# Side-Chain Chemistry at the Interface of an Antibody and a DUF4258 Protein

The site on this DUF4258 domain-containing protein from Bacteroidota places arginines and lysines beside aromatic rings and an exposed helix. A binder must cover the nonpolar surfaces while offering partners to charged and polar groups that would otherwise remain in water. Here the binder is an antibody Fv.

Target sequence: MLFEYSNHCLEQMHVRNISKQIIDSVMNKPDSIIYEKNKQQIYQKVTGQYLYRVFVNANRIPTLIKTVYKTSKISKYKTL

Starting design: VH: EVQLVESGGGLVQPGGSLRLSCAASEFTVSEYSMSWVRQAPGKGLEWVSVISRGGYAYYADSVKGRFTISRDNSKNTLYLQMNSLRAEDTGVYYCARLHVGPEEYWGQGTLVTVSS VL: DIQMTQSPSSLSASVGDRVTITCQASQDILELFNWYQQKPGKAPKLLIFDADDLATGVPSRFSASGSGTDFTFTISSLQPEDIATYYCHQEFSYPGTFGQGTRLEIK

Folding the sequences together gives this model.
């Protein structure tokens, strides 16, 4: 899947060691997608001990990934 | 035990240059994001620069274009090249290994004084 | 840059007291937020990472909470060795910015 990464997203990926391969996995087979205000979407997937959260601008072509981070606080964000 | 030892600080005139070194032991510098943080006398902490595992570098605006972070994997050493030094660059410079989880390591710092 | 506003700037308390320090970010920074302790003449020490997780070797009397813009740091029962300056720190964007610090003294 083809994406653009914002400069902020690249910074977080580089410094926090989040690979494009993990981003591809989240975007292609998310565990969940949260729809937010201003047409933002949050793609989420658990990989190992972490929940990866990928913040996306749905109005851009190609799709823009604005921010990514991982968290060990999995239950906080996985709504039943 | 993990250790970080800074060196290369000293007295320099405005407009001058210094290279700080941070020698690492018990871990490989290229496997972590490494950073420089400074503290002016009697003041708070200021993040200066970070270099990622992949070699991507980021800088505070106050030093961008003047400072360069780098590493030498053969010497297991992090560097900060500081050019066009200004009085406001005076402070103690710490190197740090950014945490990947519950562990973060800092050196004891090296003093840089920029004065006529 | 993201501004981190720390409160109070100084604090005096007795051994055994509950101490609370707050920090406010100028924008949403999620949980990408840390607390540091710095004793005179020493390097800073990471106490809390990712808003509320204790770093290695940090006593359980230290705790923290918060997400987004408002963050709180607590010492449940102040000990003499807790005399230090405490800094909040955002890691949402680089360079990460610190609060101005809170100097904690024992009465």
């Amino acid at each position: 899947m083809l994406f653009e990464y914002s400069n902020h997203c690249l910074e977080q990926m580089h410094v926090r060691n989040i690979s494009k391969q993990i981003i591809d996995s989240v975007m292609n087979k998310p565990d969940s997608i949260i729809y937010e205000k201003n047409k933002q979407q949050i793609y989420q997937k658990v990989t190992g001990q972490y929940l990866y959260r990928v913040f996306v601008n749905a109005n851009r072509i190609p799709t823009l990934i604005k921010t990514v981070y991982k968290t060990s606080k999995i239950s906080k964000y996985k709504t039943l | 035990e993990v250790q970080l030892v800074e060196s290369g600080g000293g007295l320099v005139q405005p407009g001058g240059s210094l290279r700080l070194s941070c020698a690492a032991s018990e871990f490989t510098v290229s496997e972590y994001s490494m950073s420089w943080v400074r503290q002016a006398p009697g003041k708070g902490l200021e993040w200066v620069s970070v270099i990622s595992r992949g070699g991507y570098a980021y800088y505070a605006d106050s030093v961008k274009g003047r400072f360069t972070i780098s590493r030498d994997n053969s010497k297991n050493t992090l560097y900060l090249q500081m050019n066009s030094l200004r009085a406001e660059d005076t402070g103690v410079y710490y190197c740090a290994r950014l945490h990947v989880g519950p562990e973060e390591y800092w050196g004891q710092g090296t003093l840089v004084t920029v004065s006529s | 840059d993201i501004q981190m506003t720390q409160s109070p700037s100084s604090l005096s308390a007795s051994v055994g007291d509950r101490v609370t320090i707050t920090c406010q970010a100028s924008q949403d920074i999620l949980e990408l937020f840390n607390w540091y302790q710095q004793k005179p003449g020493k390097a800073p020490k990471l106490l809390i990472f990712d808003a509320d997780d204790l770093a290695t070797g940090v006593p359980s009397r230290f705790s923290a909470s918060g997400s987004g813009t408002d963050f709180t740091f607590t010492i449940s029962s102040l000990q003499p060795e807790d005399i230090a300056t405490y800094y909040c720190h955002q890691e949402f964007s680089y360079p990460g910015t610190f609060g101005q610090g809170t100097r904690l003294e024992i009465k």

Heavy- and light-chain residues carry the prefixes H: and L:, target residues carry none, and numbering is sequential along each chain. All structures and effects on binding are computed, not measured.

## Mutant 1

The edits H:S33A, H:Y56R and L:E91D replace, respectively, a hydrogen-bond partner of the V15 backbone, a ring against H14 and a salt-bridge partner of R16. Together they are predicted to weaken binding greatly, so the starting design stands. No reliable bound structure emerges, leaving the cause unresolved.

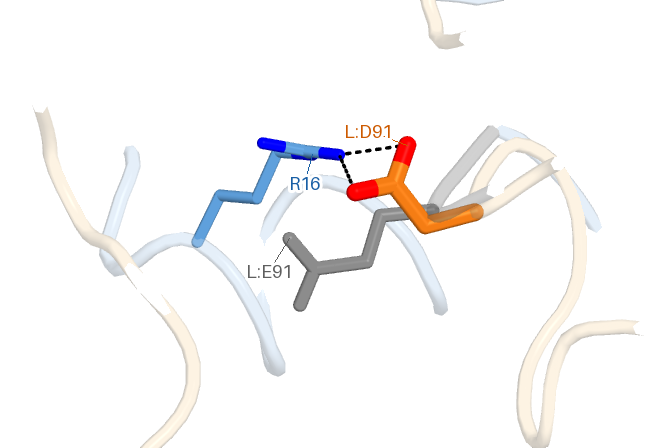
L:E91D beside R16, with the old side chain gray, the new one orange and the target blue. Only one of the repeated predictions is pictured each time, with dashes for its possible hydrogen bonds; a bond that most other predictions lack is treated as absent in the text.

## Mutant 2

This mutant combines L:L30I, L:D50N and L:E91V. The leucine rests on F55 and Y69, the aspartate shares a backbone hydrogen bond with K73, and the glutamate pairs with R16. Binding is predicted to weaken sharply. The complex cannot be modelled confidently, but removing two acids from beside basic residues is a plausible cost.

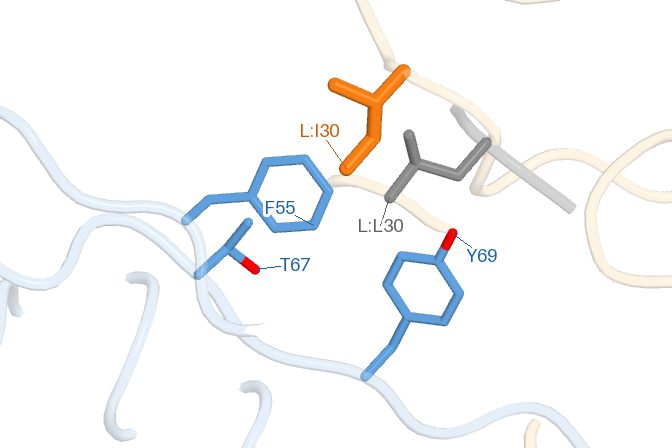
L:L30I with F55, T67 and Y69.

## Mutant 3

H:Y56T, L:D53S and L:E91D alter the ring on H14 and the acids paired with K73 and R16. The mutant is predicted to weaken binding severely, again without a dependable structure. It shares both L:E91D and loss of the H:Y56 ring with mutant 1, so these cannot be separated.

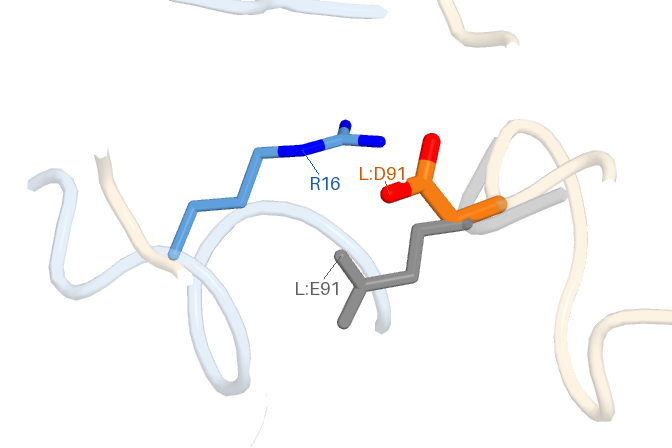
L:E91D next to R16.

## Mutant 4

H:V100N replaces a valine that grazes Y50, while L:Y94L replaces a tyrosine lying against E11 and V15, with a backbone hydrogen bond to E11. The pair is predicted to strengthen binding, giving the best design so far.

H:N100 has no persistent contact, and L:L94 only brushes E11, Q12 and V15. The backbone hydrogen bond of L:F92 moves from Q12 to R16. The loop may sit more comfortably, but the contacts do not clearly explain the gain.

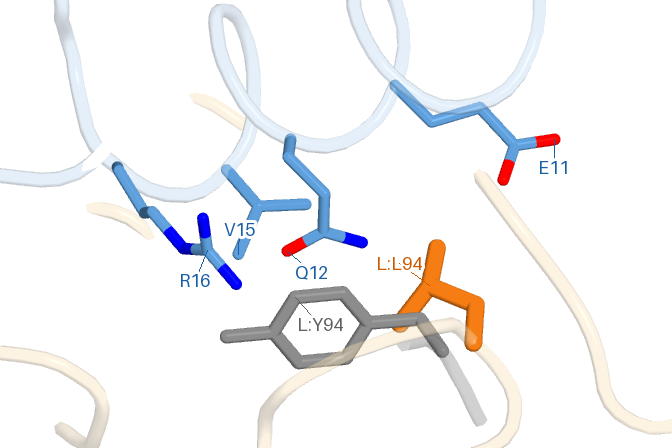
L:Y94L among E11, Q12, V15 and R16.

## Mutant 5

H:S33A, L:L30H and L:D53S change the serine bonded to V15, the leucine on F55 and Y69, and an acid paired with K73. They are predicted to weaken binding. Histidine retains the packing and L:S53 hydrogen-bonds to K73, but the salt bridge disappears, as does the L:D50 backbone bond. Alanine also lacks a hydroxyl for V15, so lost polar contacts probably contribute.

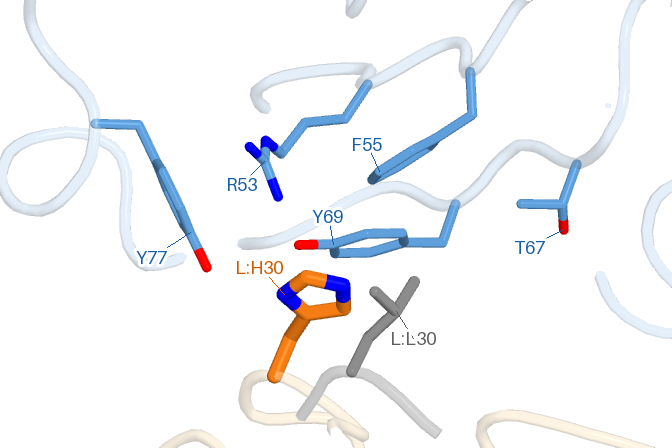
L:L30H near R53, F55 and Y69.

## Mutant 6

Here H:S33N, H:R53K and L:D53P affect the V15 hydrogen bond, a glancing contact with N17 and a K73 salt bridge. Predicted binding is essentially unchanged, and the edits are not kept. Asparagine preserves the V15 bond, lysine lies against N17, and proline touches K73. A new salt bridge from L:E31 to K73 may offset the missing acid.

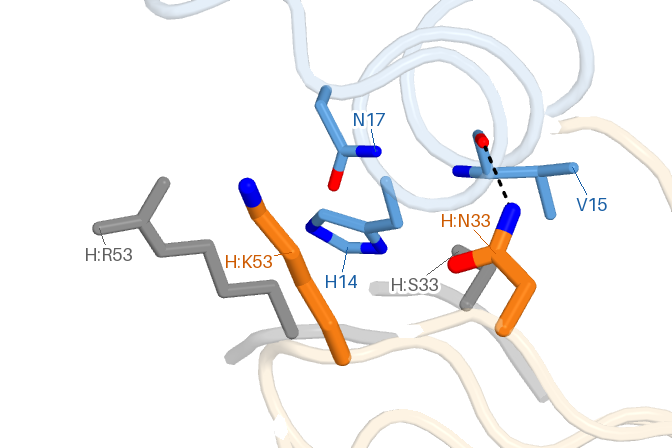
H:S33N and H:R53K with H14, V15 and N17.

## Mutant 7

L:E31V replaces a glutamate that hydrogen-bonds to Y69 and Y77, and L:F92N replaces a phenylalanine resting on H8, with a backbone bond to R16. These edits are predicted to weaken binding greatly. Valine keeps only packing with Y69, asparagine makes a backbone bond to H8, and L:D50 and L:D52 lose their bonds to K73. Giving up both the carboxylate and the ring probably unsettles the light chain's fit.

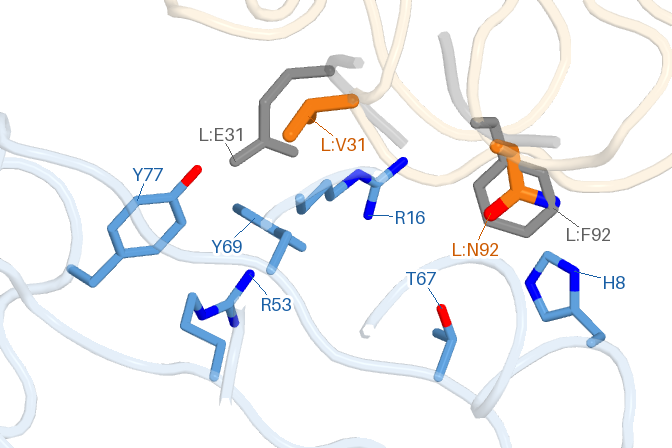
L:E31V and L:F92N with H8, R16, Y69 and Y77.

## Mutant 8

H:S33G changes the serine bonded to V15, and L:L94V shortens a leucine that skims E11, Q12 and V15. Binding is predicted to weaken. Valine packs against E11 and V15, but glycine makes no lasting contact, and the L:F92 backbone bond returns from R16 to Q12. As in mutant 5, losing the V15 hydrogen bond is a likely cost.

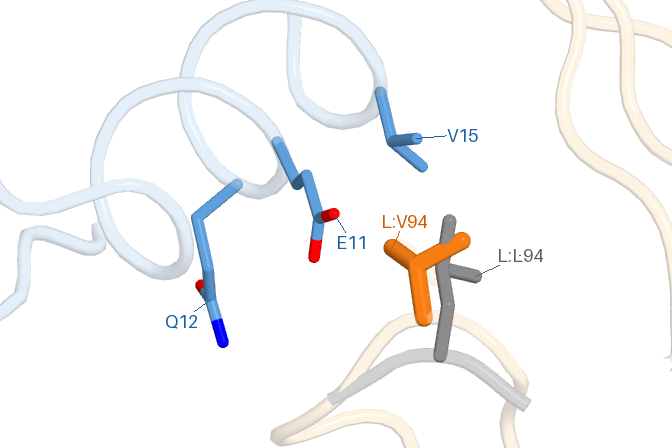
L:L94V beside E11, Q12 and V15.

## Mutant 9

L:D50E lengthens an acid with a backbone bond to K73, while L:S93G trims a residue lightly touching H8 and Q12. This mutant is predicted to strengthen binding and becomes the best design so far.

Glutamate hydrogen-bonds to T71 and Y77 and makes a backbone bond to K76, whereas glycine's contacts remain faint. L:D53 gains a salt bridge to K76, although L:D52 loses one to K73. The acid's longer reach is a plausible explanation, but added flexibility from glycine may also help.

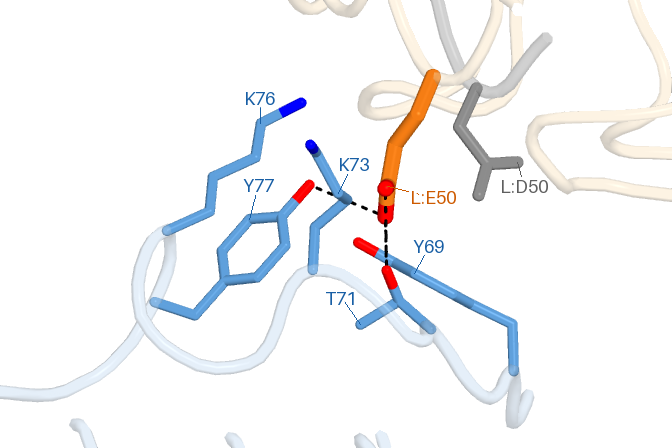
L:D50E with T71, K73, K76 and Y77.

## Mutant 10

H:Y56F removes the hydroxyl from the ring on H14, H:E103I replaces an acid without a steady target partner, and L:E91D shortens a residue now making a backbone bond to R16. The combination is predicted to strengthen binding, and all three edits are carried forward.

Phenylalanine still covers H14, isoleucine finds no partner, and aspartate adds a salt bridge to R16. H:N100 now engages R16, Y50 and K70. Since L:E91D is accommodated here, mutants 1 and 3 may have suffered more from losing the H:Y56 ring, though their other residues also differ.

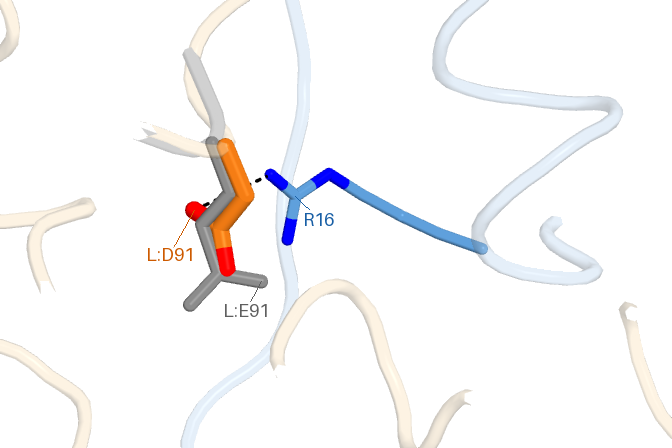
L:E91D and the target's R16.

## Mutant 11

H:V50A and H:G101D alter residues that brush V15 and R16, respectively, and L:L30F enlarges the leucine on F55 and Y69. Binding is predicted to weaken substantially. Phenylalanine keeps both partners, but neither new heavy-chain residue holds a contact, and H:N100 loses its bonds to R16 and Y50. Replacing glycine may distort that loop, while the larger ring may displace L:E31, which loses a salt bridge to R53.

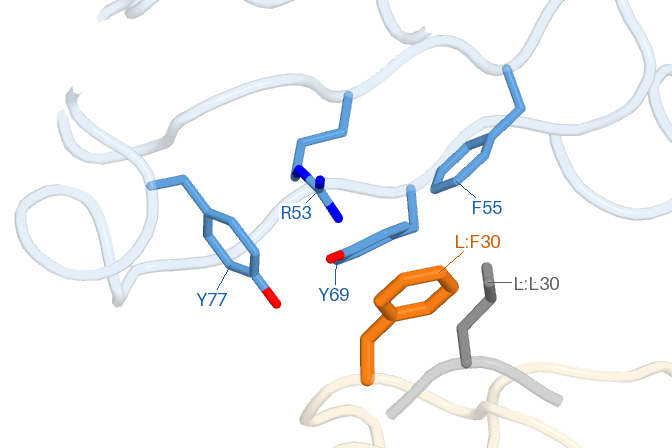
L:L30F among R53, F55, Y69 and Y77.

## Mutant 12

H:S33T adds a methyl group to the serine bonded to V15, and L:D52I replaces an acid paired with K73 and K76. Binding is predicted to stay about level, so the best design so far stands. Threonine keeps the hydrogen bond and packs against V15, while isoleucine leans on K76. L:E50 gains a salt bridge to K76, which may compensate.

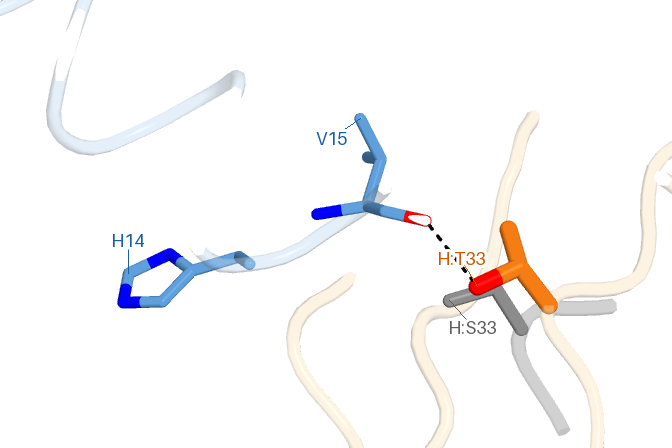
H:S33T beside H14 and V15.

## Mutant 13

H:F56Y, L:L30N and L:L94F change the ring on H14, the leucine on F55 and Y69, and the leucine on E11. They are predicted to weaken binding sharply. Tyrosine retains H14 and phenylalanine spreads over E11, Q12 and V15, while asparagine gives up F55 and hydrogen-bonds to R53. Uncovering F55 may be costly, as may the loss of the L:E31 bridge to R53 and the H:N100 hydrogen bonds.

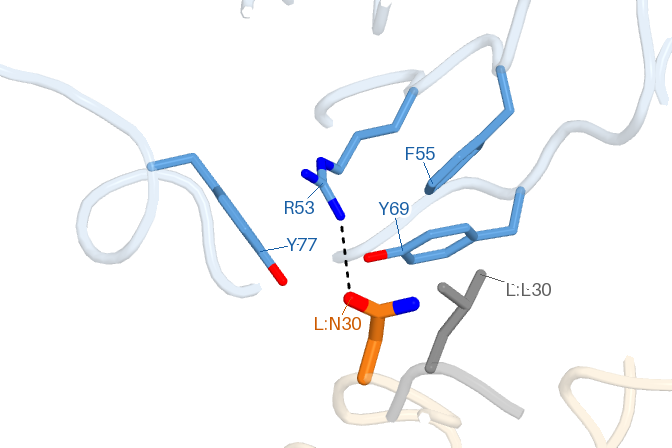
L:L30N near R53, F55, Y69 and Y77.

## Mutant 14

L:E50Y replaces the acid bonded to T71 and K73, L:D52N neutralizes the partner of K73 and K76, and L:L94T alters the contact with E11. Predicted binding weakens greatly. Tyrosine lies against T71 with backbone bonds to K70 and K76, asparagine hydrogen-bonds to K76, and threonine to Q12. L:D53 also loses its K73 salt bridge, suggesting that neutral hydrogen bonds poorly replace so much charge pairing.

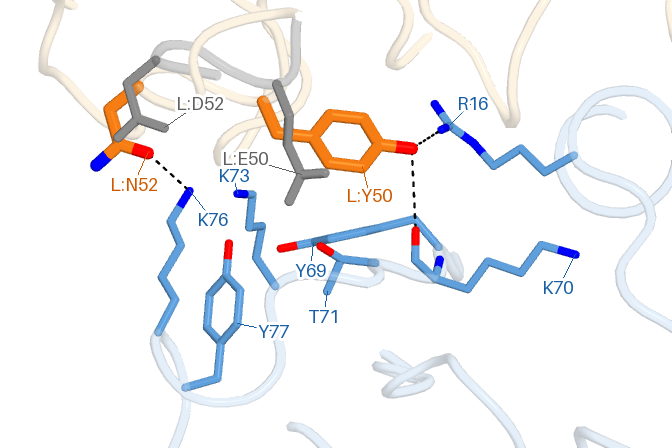
L:E50Y and L:D52N with K70, T71, K73 and K76.

## Mutant 15

L:L32I reshapes a leucine touching R16 and Y69, and L:D52G removes the acid paired with K73 and K76. The mutant is predicted to weaken binding. Isoleucine reaches only Y69, and glycine has no stable partner. Because mutant 12 tolerates losing this acid, the missing R16 packing is a reasonable suspect, although glycine also lacks the K76 contact made by L:I52.

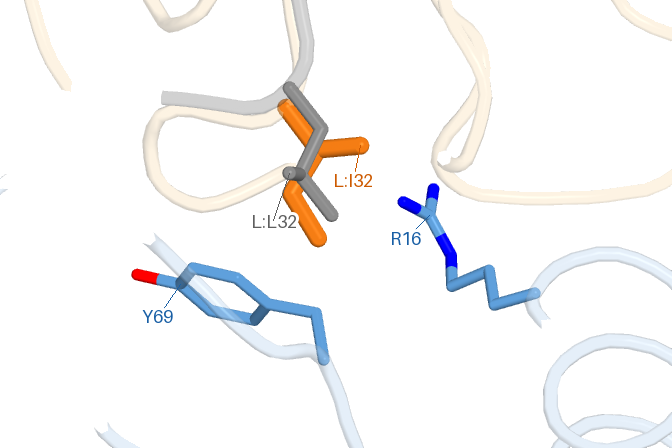
L:L32I beside R16 and Y69.

## Mutant 16

L:L30R replaces the leucine on F55 and Y69, and L:F92L replaces the phenylalanine that packs and backbone-bonds with H8. Together they are predicted to weaken binding severely. Arginine keeps the packing but brings its positive charge near R53, while leucine leaves H8 for a backbone bond to Q12. Repulsion and lost aromatic contact may both contribute.

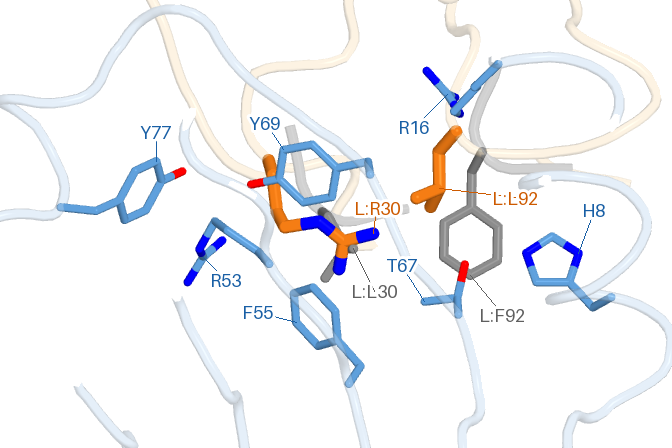
L:L30R and L:F92L with H8, R53, F55 and Y69.

## What the target asks of a binder

Mutant 10 is the best design overall, carrying H:Y56F, H:V100N, H:E103I, L:D50E, L:E91D, L:S93G and L:Y94L. Its interface is modelled with confidence, and it is predicted to bind far more strongly than the starting design.

Final design: VH: EVQLVESGGGLVQPGGSLRLSCAASEFTVSEYSMSWVRQAPGKGLEWVSVISRGGFAYYADSVKGRFTISRDNSKNTLYLQMNSLRAEDTGVYYCARLHNGPIEYWGQGTLVTVSS VL: DIQMTQSPSSLSASVGDRVTITCQASQDILELFNWYQQKPGKAPKLLIFEADDLATGVPSRFSASGSGTDFTFTISSLQPEDIATYYCHQDFGLPGTFGQGTRLEIK

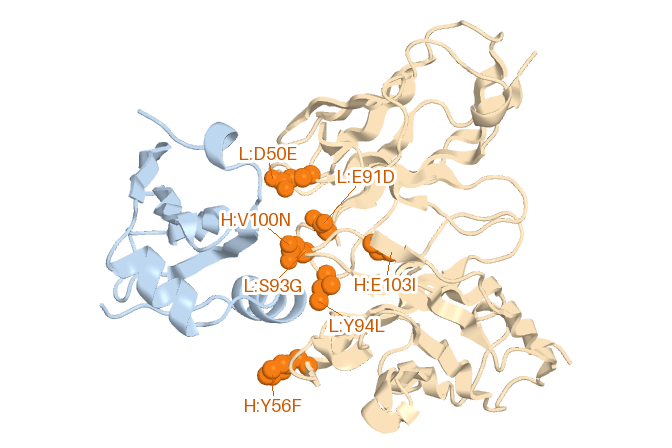
The final complex, with the target pale blue, the binder pale orange and side chains that differ from the start as orange spheres.

The predictions favor acids facing the target's basic residues: L:D91 at R16, L:E31 at R53, and L:E50, L:D52 and L:D53 around T71, K73 and K76. They favor leucines at L:30 and L:32 over F55, Y69 and R16, and aromatic rings at H:56 and L:92 against H14 and H8, with H:Y58 and L:L94 covering E11. A small hydrogen-bond donor at H:33, whether serine, threonine or asparagine, suits the V15 backbone, and H:N100 supplies polar contacts to R16 and Y50.

The same predictions disfavor removing that donor or those rings, placing positive charge near R53, and neutralizing several acids together, although one acid near K73 can apparently go when a neighbor compensates. Because every mutant combines edits, these preferences remain inferences about individual positions.